Engineer: The target is a bacterial DUF433 domain-containing protein: MVTTGSGSELIVRKPRVQGGEPVIRGTRVPVRSIVIATQEYDGDLARVAHAFTIDEAAVRAALAYYERHTADIDRSIWEHEQAALS

The starting binder is a nanobody, numbered sequentially along its chain: QVQLQESGGGLVQAGGSLRLSCAASGSTFNIFRMGWYRQAPGKQRELVAHSARVRRPKYADSVKGRFTISRDNAKNTVYLQMNSLKPEDTAVYYCNATDFDSSGEEYDYWGQGTQVTVSS

Modelled complex:
Amino acid sequence: MVTTGSGSELIVRKPRVQGGEPVIRGTRVPVRSIVIATQEYDGDLARVAHAFTIDEAAVRAALAYYERHTADIDRSIWEHEQAALS
Amino acid sequence: QVQLQESGGGLVQAGGSLRLSCAASGSTFNIFRMGWYRQAPGKQRELVAHSARVRRPKYADSVKGRFTISRDNAKNTVYLQMNSLKPEDTAVYYCNATDFDSSGEEYDYWGQGTQVTVSS
Repeated sequence: MVTTGSGSELIVRKPRVQGGEPVIRGTRVPVRSIVIATQEYDGDLARVAHAFTIDEAAVRAALAYYERHTADIDRSIWEHEQAALS
Repeated sequence: QVQLQESGGGLVQAGGSLRLSCAASGSTFNIFRMGWYRQAPGKQRELVAHSARVRRPKYADSVKGRFTISRDNAKNTVYLQMNSLKPEDTAVYYCNATDFDSSGEEYDYWGQGTQVTVSS
């Protein structure tokens, strides 16, 4: 299980990780994926955490990030759906 | 691994209807989205419709109002009801299913495709 550190910023952007998308610190798991999985798994945060091998705290941090950046994350979801067409 | 088995394709006259089915089997626990893509000769494969477990279905503009996607999550099966078919709907229709890997990447599974031919 990947921990996200001792209480500093849990959501970070790194240029070479997921094209600069916001991710859980120390992982490649983007907020986009956590948002989709949370919706699709009926809000079962433990299931989401298990699927991505992260703490539930990290899942909650990603969801809090989404609340503050809803349009940005929704756009990223849309963009990835278009790119997955190929 | 996930295997997708498509059925329901065929030849139909313009204005007619077909219903496509696709059953997923294997390691299906994490599949969150299923859908249909199509590819006509000489064209790129395009999204027709997809449906997640919870999120609202999405359709290509060209099929809205004529095609309806539905899922039976207990059977891991997706359906595409195609009404008011037009010659331009002629294509190979591919079933698609998507899960997440542990690094948060989406992984797509594809069926072999089923031919739909709409004659005038």

Where does it sit?

Analyst: On a mostly helical surface. The binder's CDR1 meets the target's Ile36, Glu40, Tyr41 and Arg47, and CDR2 lies by Gln39, Glu40, Asp42 and Glu81. CDR3 covers target Ser33, Ile36, Ala37 and Phe52 and reaches loop residues Gln18 and Arg28, while the framework touches target Leu85. All structures and outcomes here are computed, not measured. Each round is compared with the working design, the best so far.

Engineer: Does the A52F, K58L, S102E variant improve binding?

Analyst: Yes, a large predicted improvement, and it becomes the working design. In CDR2, Ala52 only grazes target Glu40, whereas the larger Phe packs against it. Leu58 replaces a lysine's salt bridge to target Glu81 with packing, and framework Leu47 gains contact with target Ala84. CDR3 position 102 stays peripheral. A closer fit may explain the gain, but no single edit can be credited.

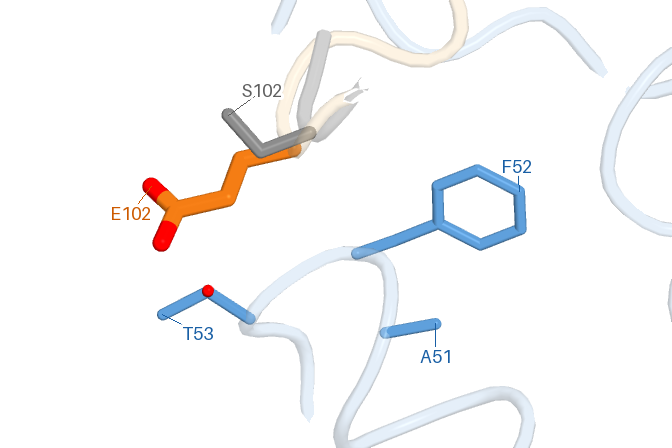
S102E near target Ala51, Phe52 and Thr53, with the old side chain gray, the new one orange and target residues blue. In every panel, a dashed line is a polar contact in that particular model; some don't hold up in repeat predictions, and the text doesn't count them.

Engineer: Can you tell me whether Y59F damages the interface?

Analyst: No, predicted binding holds, and the working design keeps Tyr59. Either ring at this CDR2 position just brushes target Leu85, so the hydroxyl seems to matter little.

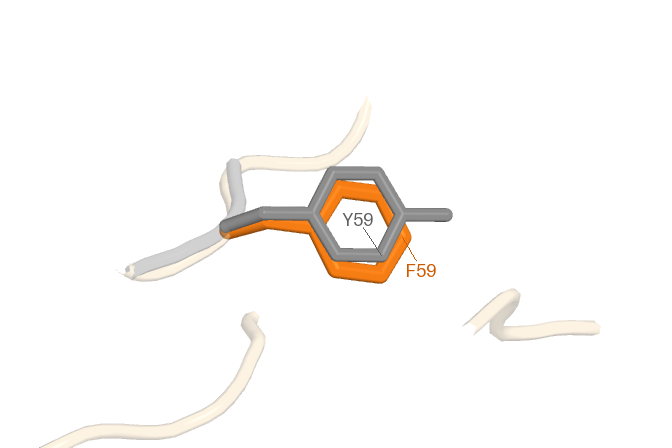
Y59F, with no target residue close enough to draw.

Engineer: Would I regret ordering N30S, F52S and G104Y together?

Analyst: Probably; predicted binding gets far worse, with no reliable pose. In the working design, Asn30 lies against target Tyr41, the binder's Phe52 against Glu40, and Gly104's backbone hydrogen-bonds to target Ser33. The serines may leave gaps, and tyrosine may crowd a spot suited to glycine.

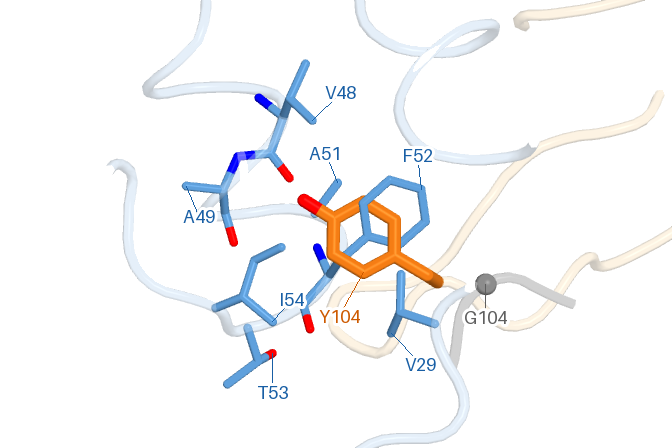
G104Y overlaid on the earlier pose, near target Val29, Ala51, Phe52 and Thr53.

Engineer: Will F29L, R55D and E105R let the binder engage more strongly?

Analyst: No, far less strongly in the prediction, which finds no convincing placement. Binder Arg55 currently forms a salt bridge with target Glu81, and binder Glu105 with target Arg28. Reversing both charges plausibly turns attraction into repulsion. Leu29 also removes the ring resting on target Arg47.

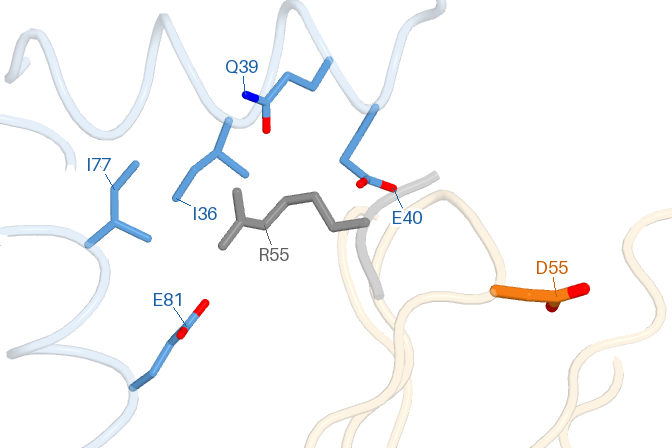
R55D overlaid on the earlier pose, near target Gln39, Glu40 and Glu81.

Engineer: Is F32H, R55H, F100L an improvement?

Analyst: No, a large predicted regression, with the pose uncertain. The binder's Phe32 and Phe100 cover the hydrophobic patch around target Ile36, which a polar histidine and a smaller leucine may cover poorly. His55, shorter and mostly neutral, is unlikely to replace arginine's bridge to target Glu81.

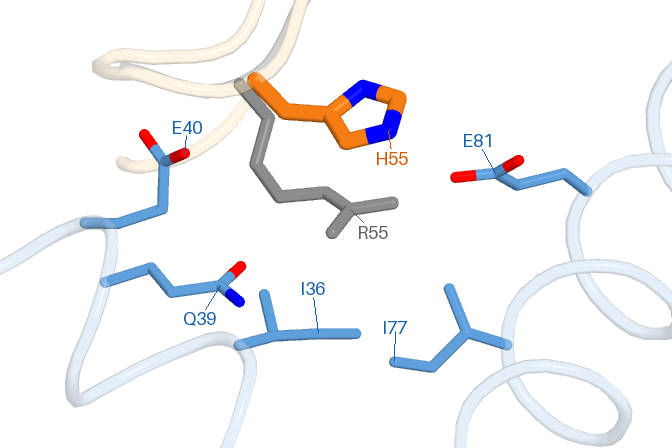
R55H overlaid on the earlier pose, near target Gln39, Glu40 and Glu81.

Engineer: Does F29W alone damage the interface?

Analyst: Yes, predicted binding suffers, so it isn't kept. Like phenylalanine, this CDR1 tryptophan packs against target Arg47 and hydrogen-bonds to it through the backbone. The contacts don't explain the drop.

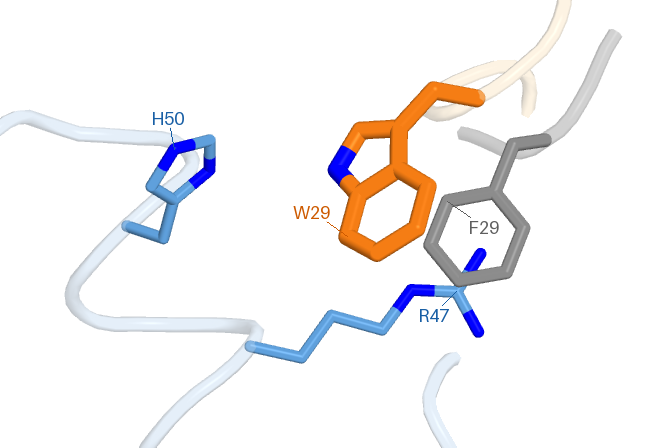
F29W beside target Arg47 and His50.

Engineer: Is F32M, F52Y, S103T something I'd regret ordering?

Analyst: Probably; predicted binding is much worse, and no dependable pose emerges. Met32 swaps a rigid ring on target Ile36 and Glu40 for a flexible chain. Tyr52 adds a hydroxyl near Glu40, and Thr103 adds a branch beside the target's Arg28 loop. Any of these could disturb the fit.

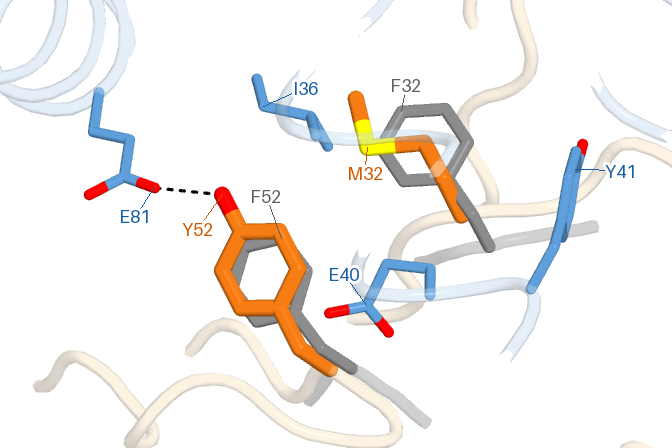
F32M and F52Y near target Ile36, Glu40, Tyr41 and Glu81.

Engineer: Will F29S, F52I and E106M strengthen engagement?

Analyst: No, it is predicted to be far weaker, without a settled pose. The binder loses the rings lying on target Arg47 and Glu40, and neither serine nor branched isoleucine offers that flat surface. Binder Glu106 has no consistent target contact to lose, though its edit could still contribute.

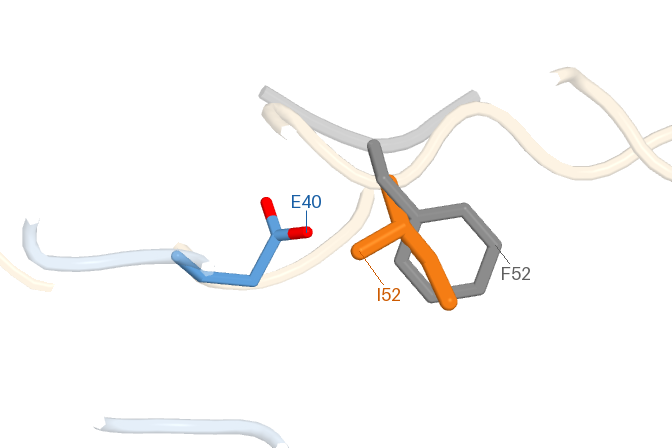
F52I overlaid on the earlier pose, beside target Glu40.

Engineer: Does F29Y, V54R, S103E represent an improvement?

Analyst: No, a predicted regression, despite new salt bridges from binder Arg54 to target Asp42 and binder Glu103 to target Arg28. Positions 29 and 54 also keep their earlier contacts, so the cause is unclear. Exposed charge pairs often barely repay the cost of shedding water.

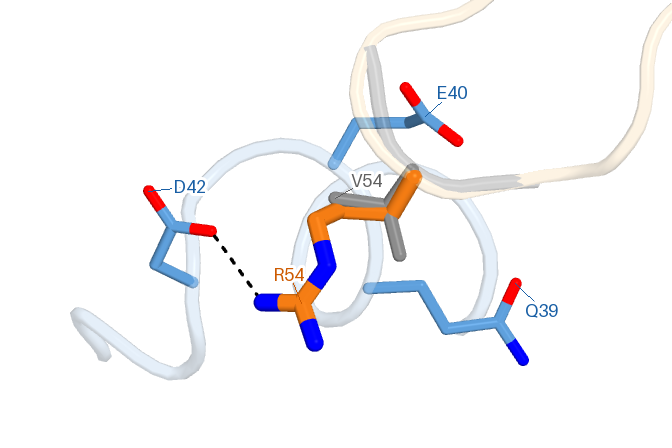
V54R near target Gln39, Glu40 and Asp42.

Engineer: Do F29W, R53K and E106D together damage the interface?

Analyst: No, they likely benefit binding, by the prediction, and all enter the working design. Lys53 keeps the backbone hydrogen bond to target Glu40 and the bridge to Asp42. It gives up arginine's other Glu40 contacts, but also its closeness to the positive target Arg47, which may relieve repulsion. Trp29 keeps its backbone bond to Arg47, though not its packing in this model. Asp106 makes no lasting contact, and binder Leu58 gains target Leu85. Since F29W alone hurts, its companions apparently outweigh or alter its effect.

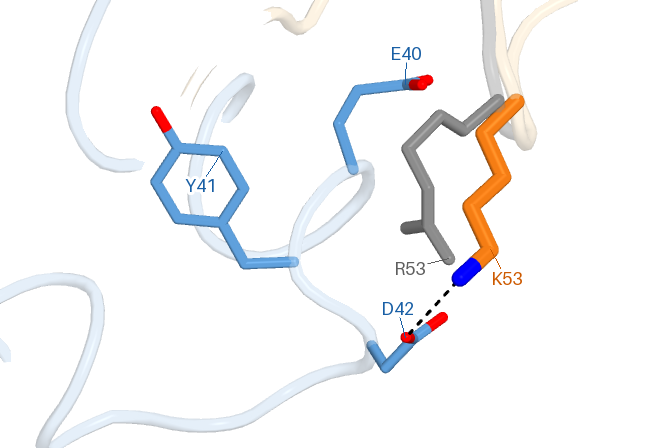
R53K near target Glu40, Tyr41 and Asp42.

Engineer: Would I regret ordering D101S?

Analyst: Not really; predicted binding is unchanged, and Asp101 stays. In CDR3, aspartate skims target Phe52, and serine skims Ala51 and Phe52. The charge appears dispensable.

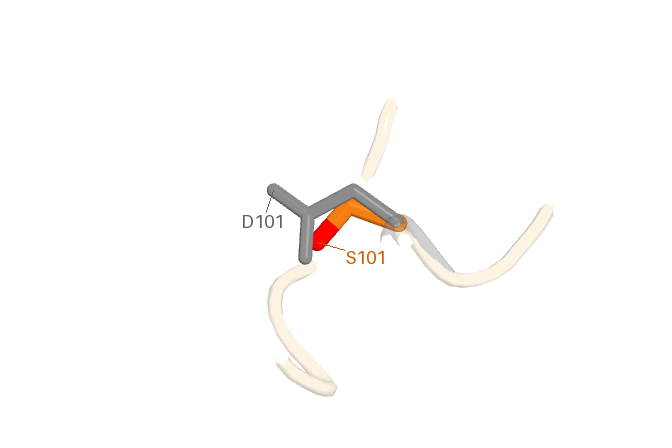
D101S, with no target residue near enough to show.

Engineer: Will D101T let the binder engage more strongly?

Analyst: Yes, more strongly in the prediction, so Thr101 joins the working design. The contacts don't show why: threonine only skims target Ala51 and Phe52, and binder Glu105 loses its hydrogen bond to target Gln18. Given serine's result, removing the charge seems insufficient. Threonine's branch might steady the loop.

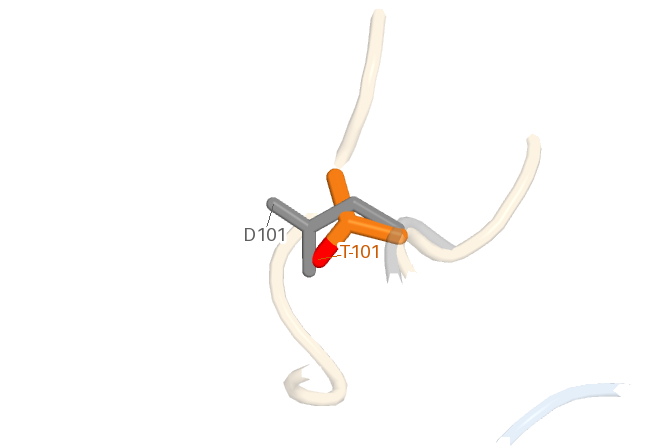
D101T, with no target residue within drawing range.

Engineer: Is F52E, F100W, E102K an improvement?

Analyst: No, a large predicted regression, lacking a credible pose. Binder Glu52 would put a negative charge against target Glu40. Trp100 may be too bulky for the patch of target Ser33, Ile36, Ala37 and Phe52. Lys102 replaces a glutamate that, in the working design, now hydrogen-bonds to target Thr53.

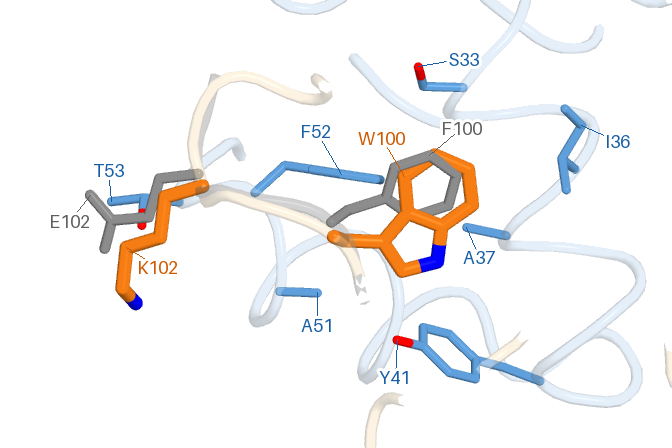
F100W and E102K near target Ser33, Ile36, Ala37, Phe52 and Thr53.

Engineer: Do F32R, K53R and T101M harm the interface?

Analyst: Yes, predicted binding suffers badly, and the placement is unresolved. Arg32 brings charge onto hydrophobic target Ile36, Arg53 may revive the repulsion with target Arg47, and Met101 removes the helpful threonine. Their shares can't be separated.

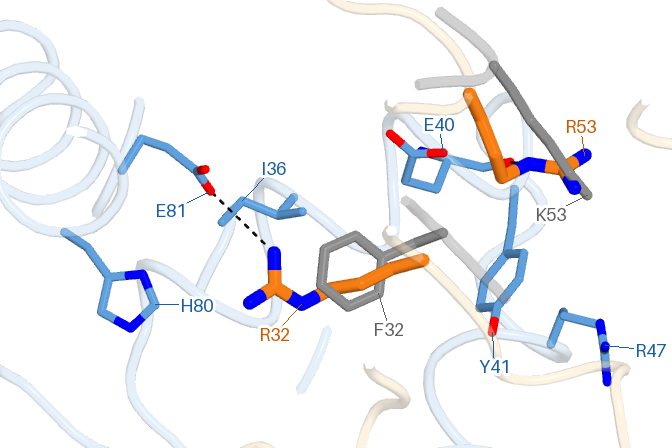
F32R and K53R near target Ile36, Glu40, Tyr41 and Arg47.

Engineer: Would I regret ordering W29F, N30S and K53R?

Analyst: Probably; predicted binding gets far worse. Arg53 regains contacts with target Glu40 but again sits near target Arg47. Ser30 keeps the backbone bond to target Tyr41, yet loses asparagine's packing there and its hydrogen bond to Arg47. Phe29 rests on Arg47 and His50.

CDR3 changes too. Binder Ser103, Gly104 and Asp106 lose the working design's hydrogen bonds to target Gln18, Ser33 and His80, respectively. Gly104 bonds to Gln18 instead, and Phe100 picks up Tyr41, apparently without compensating.

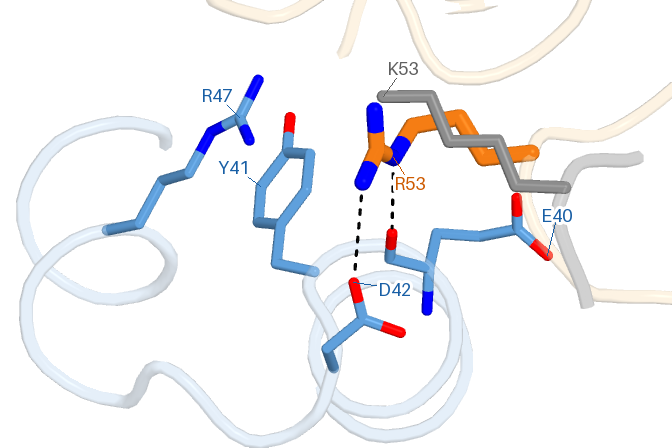
K53R near target Glu40, Tyr41, Asp42 and Arg47.

Engineer: Will S103H strengthen engagement?

Analyst: No, predicted strength is about the same, so Ser103 stays. Histidine keeps the backbone bond to target Gln18 and adds packing on Arg28, which seems to count for little.

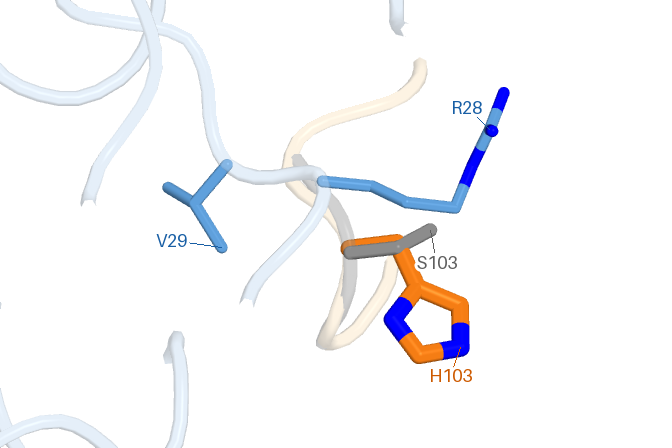
S103H beside target Arg28 and Val29.

Engineer: Does R55E, F100P, G104L improve binding?

Analyst: No, a large predicted regression, with no trustworthy pose. Glu55 would face target Glu81 with like charge. Pro100 removes the ring from the target's hydrophobic patch and restricts the backbone, while Leu104 may crowd the approach to target Ser33.

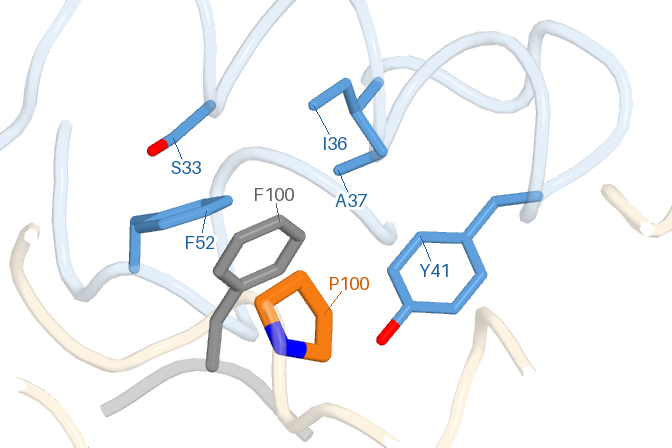
F100P near target Ser33, Ile36, Ala37, Tyr41 and Phe52.

Engineer: Do N30S, F52I and E105K damage the interface?

Analyst: Yes, predicted binding suffers greatly, and the pose is in doubt. Ser30 shortens the side chain touching target Tyr41 and Arg47, Ile52 removes the ring on target Glu40, and Lys105 would confront target Arg28 with positive charge. Any of them could contribute.

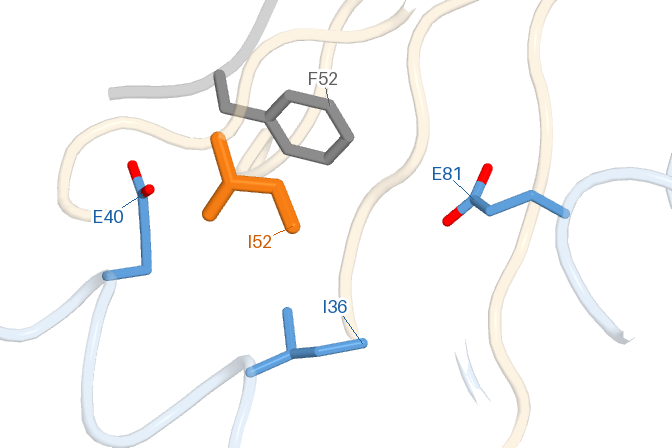
F52I near target Ile36, Glu40 and Glu81.

Engineer: Is W29F, K53R, E102S something I'd regret ordering?

Analyst: Probably; predicted binding is far worse. Ser102 trades glutamate's hydrogen bond and packing with target Thr53 for contact with target Phe52. Phe29 keeps its hold on target Arg47, but Arg53 again approaches that positive charge. The same CDR3 bonds vanish as with W29F, N30S and K53R, though Glu105 regains target Gln18. That casts suspicion on the shared edits, W29F and K53R, without isolating either.

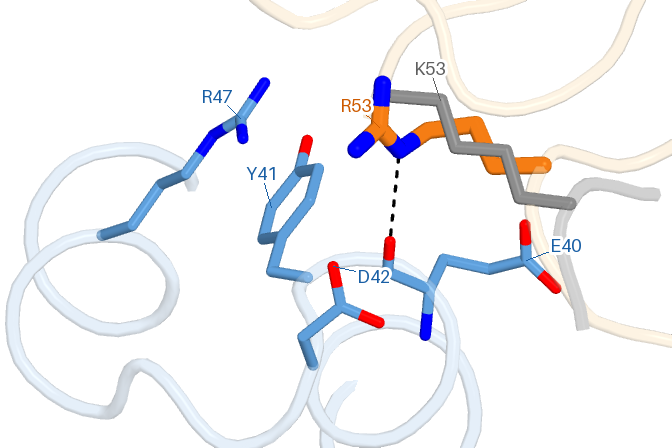
K53R beside target Glu40, Tyr41, Asp42 and Arg47.

Engineer: Which design is best overall?

Analyst: The one carrying F29W, A52F, R53K, K58L, D101T, S102E and E106D. Its modelled interface is confident, and its predicted binding is far better than the start's.

Its sequence is: QVQLQESGGGLVQAGGSLRLSCAASGSTWNIFRMGWYRQAPGKQRELVAHSFKVRRPLYADSVKGRFTISRDNAKNTVYLQMNSLKPEDTAVYYCNATDFTESGEDYDYWGQGTQVTVSS

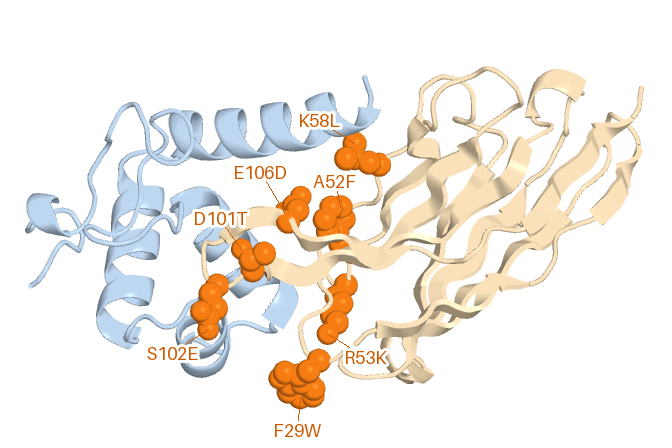
The final complex, target pale blue and binder pale orange, with side chains that differ from the start as orange spheres.

Engineer: What does this target want from a binder?

Analyst: The predictions favor phenylalanines at binder positions 32 and 100 over the target's Ile36 patch, another at 52 against Glu40, and leucine at 58 against Glu81. Around them, binder Arg55 pairs with target Glu81, Glu105 with Arg28, Glu102 with Thr53 and Asp106 with His80. Binder Asn30 holds target Tyr41 and Arg47, and Val54 lies on Gln39 and Glu40. Glycine appears to suit binder position 104, and threonine suits 101. Lys53 and Trp29 are favored in combination with Asp106, although tryptophan alone is not.

The predictions argue against replacing the central rings, reversing the charges at 55 or 105, adding bulk at 104, or bringing arginine at 53 close to target Arg47. Those warnings come from combined edits, so each is an inference, and extra salt bridges or packing need not improve predicted binding.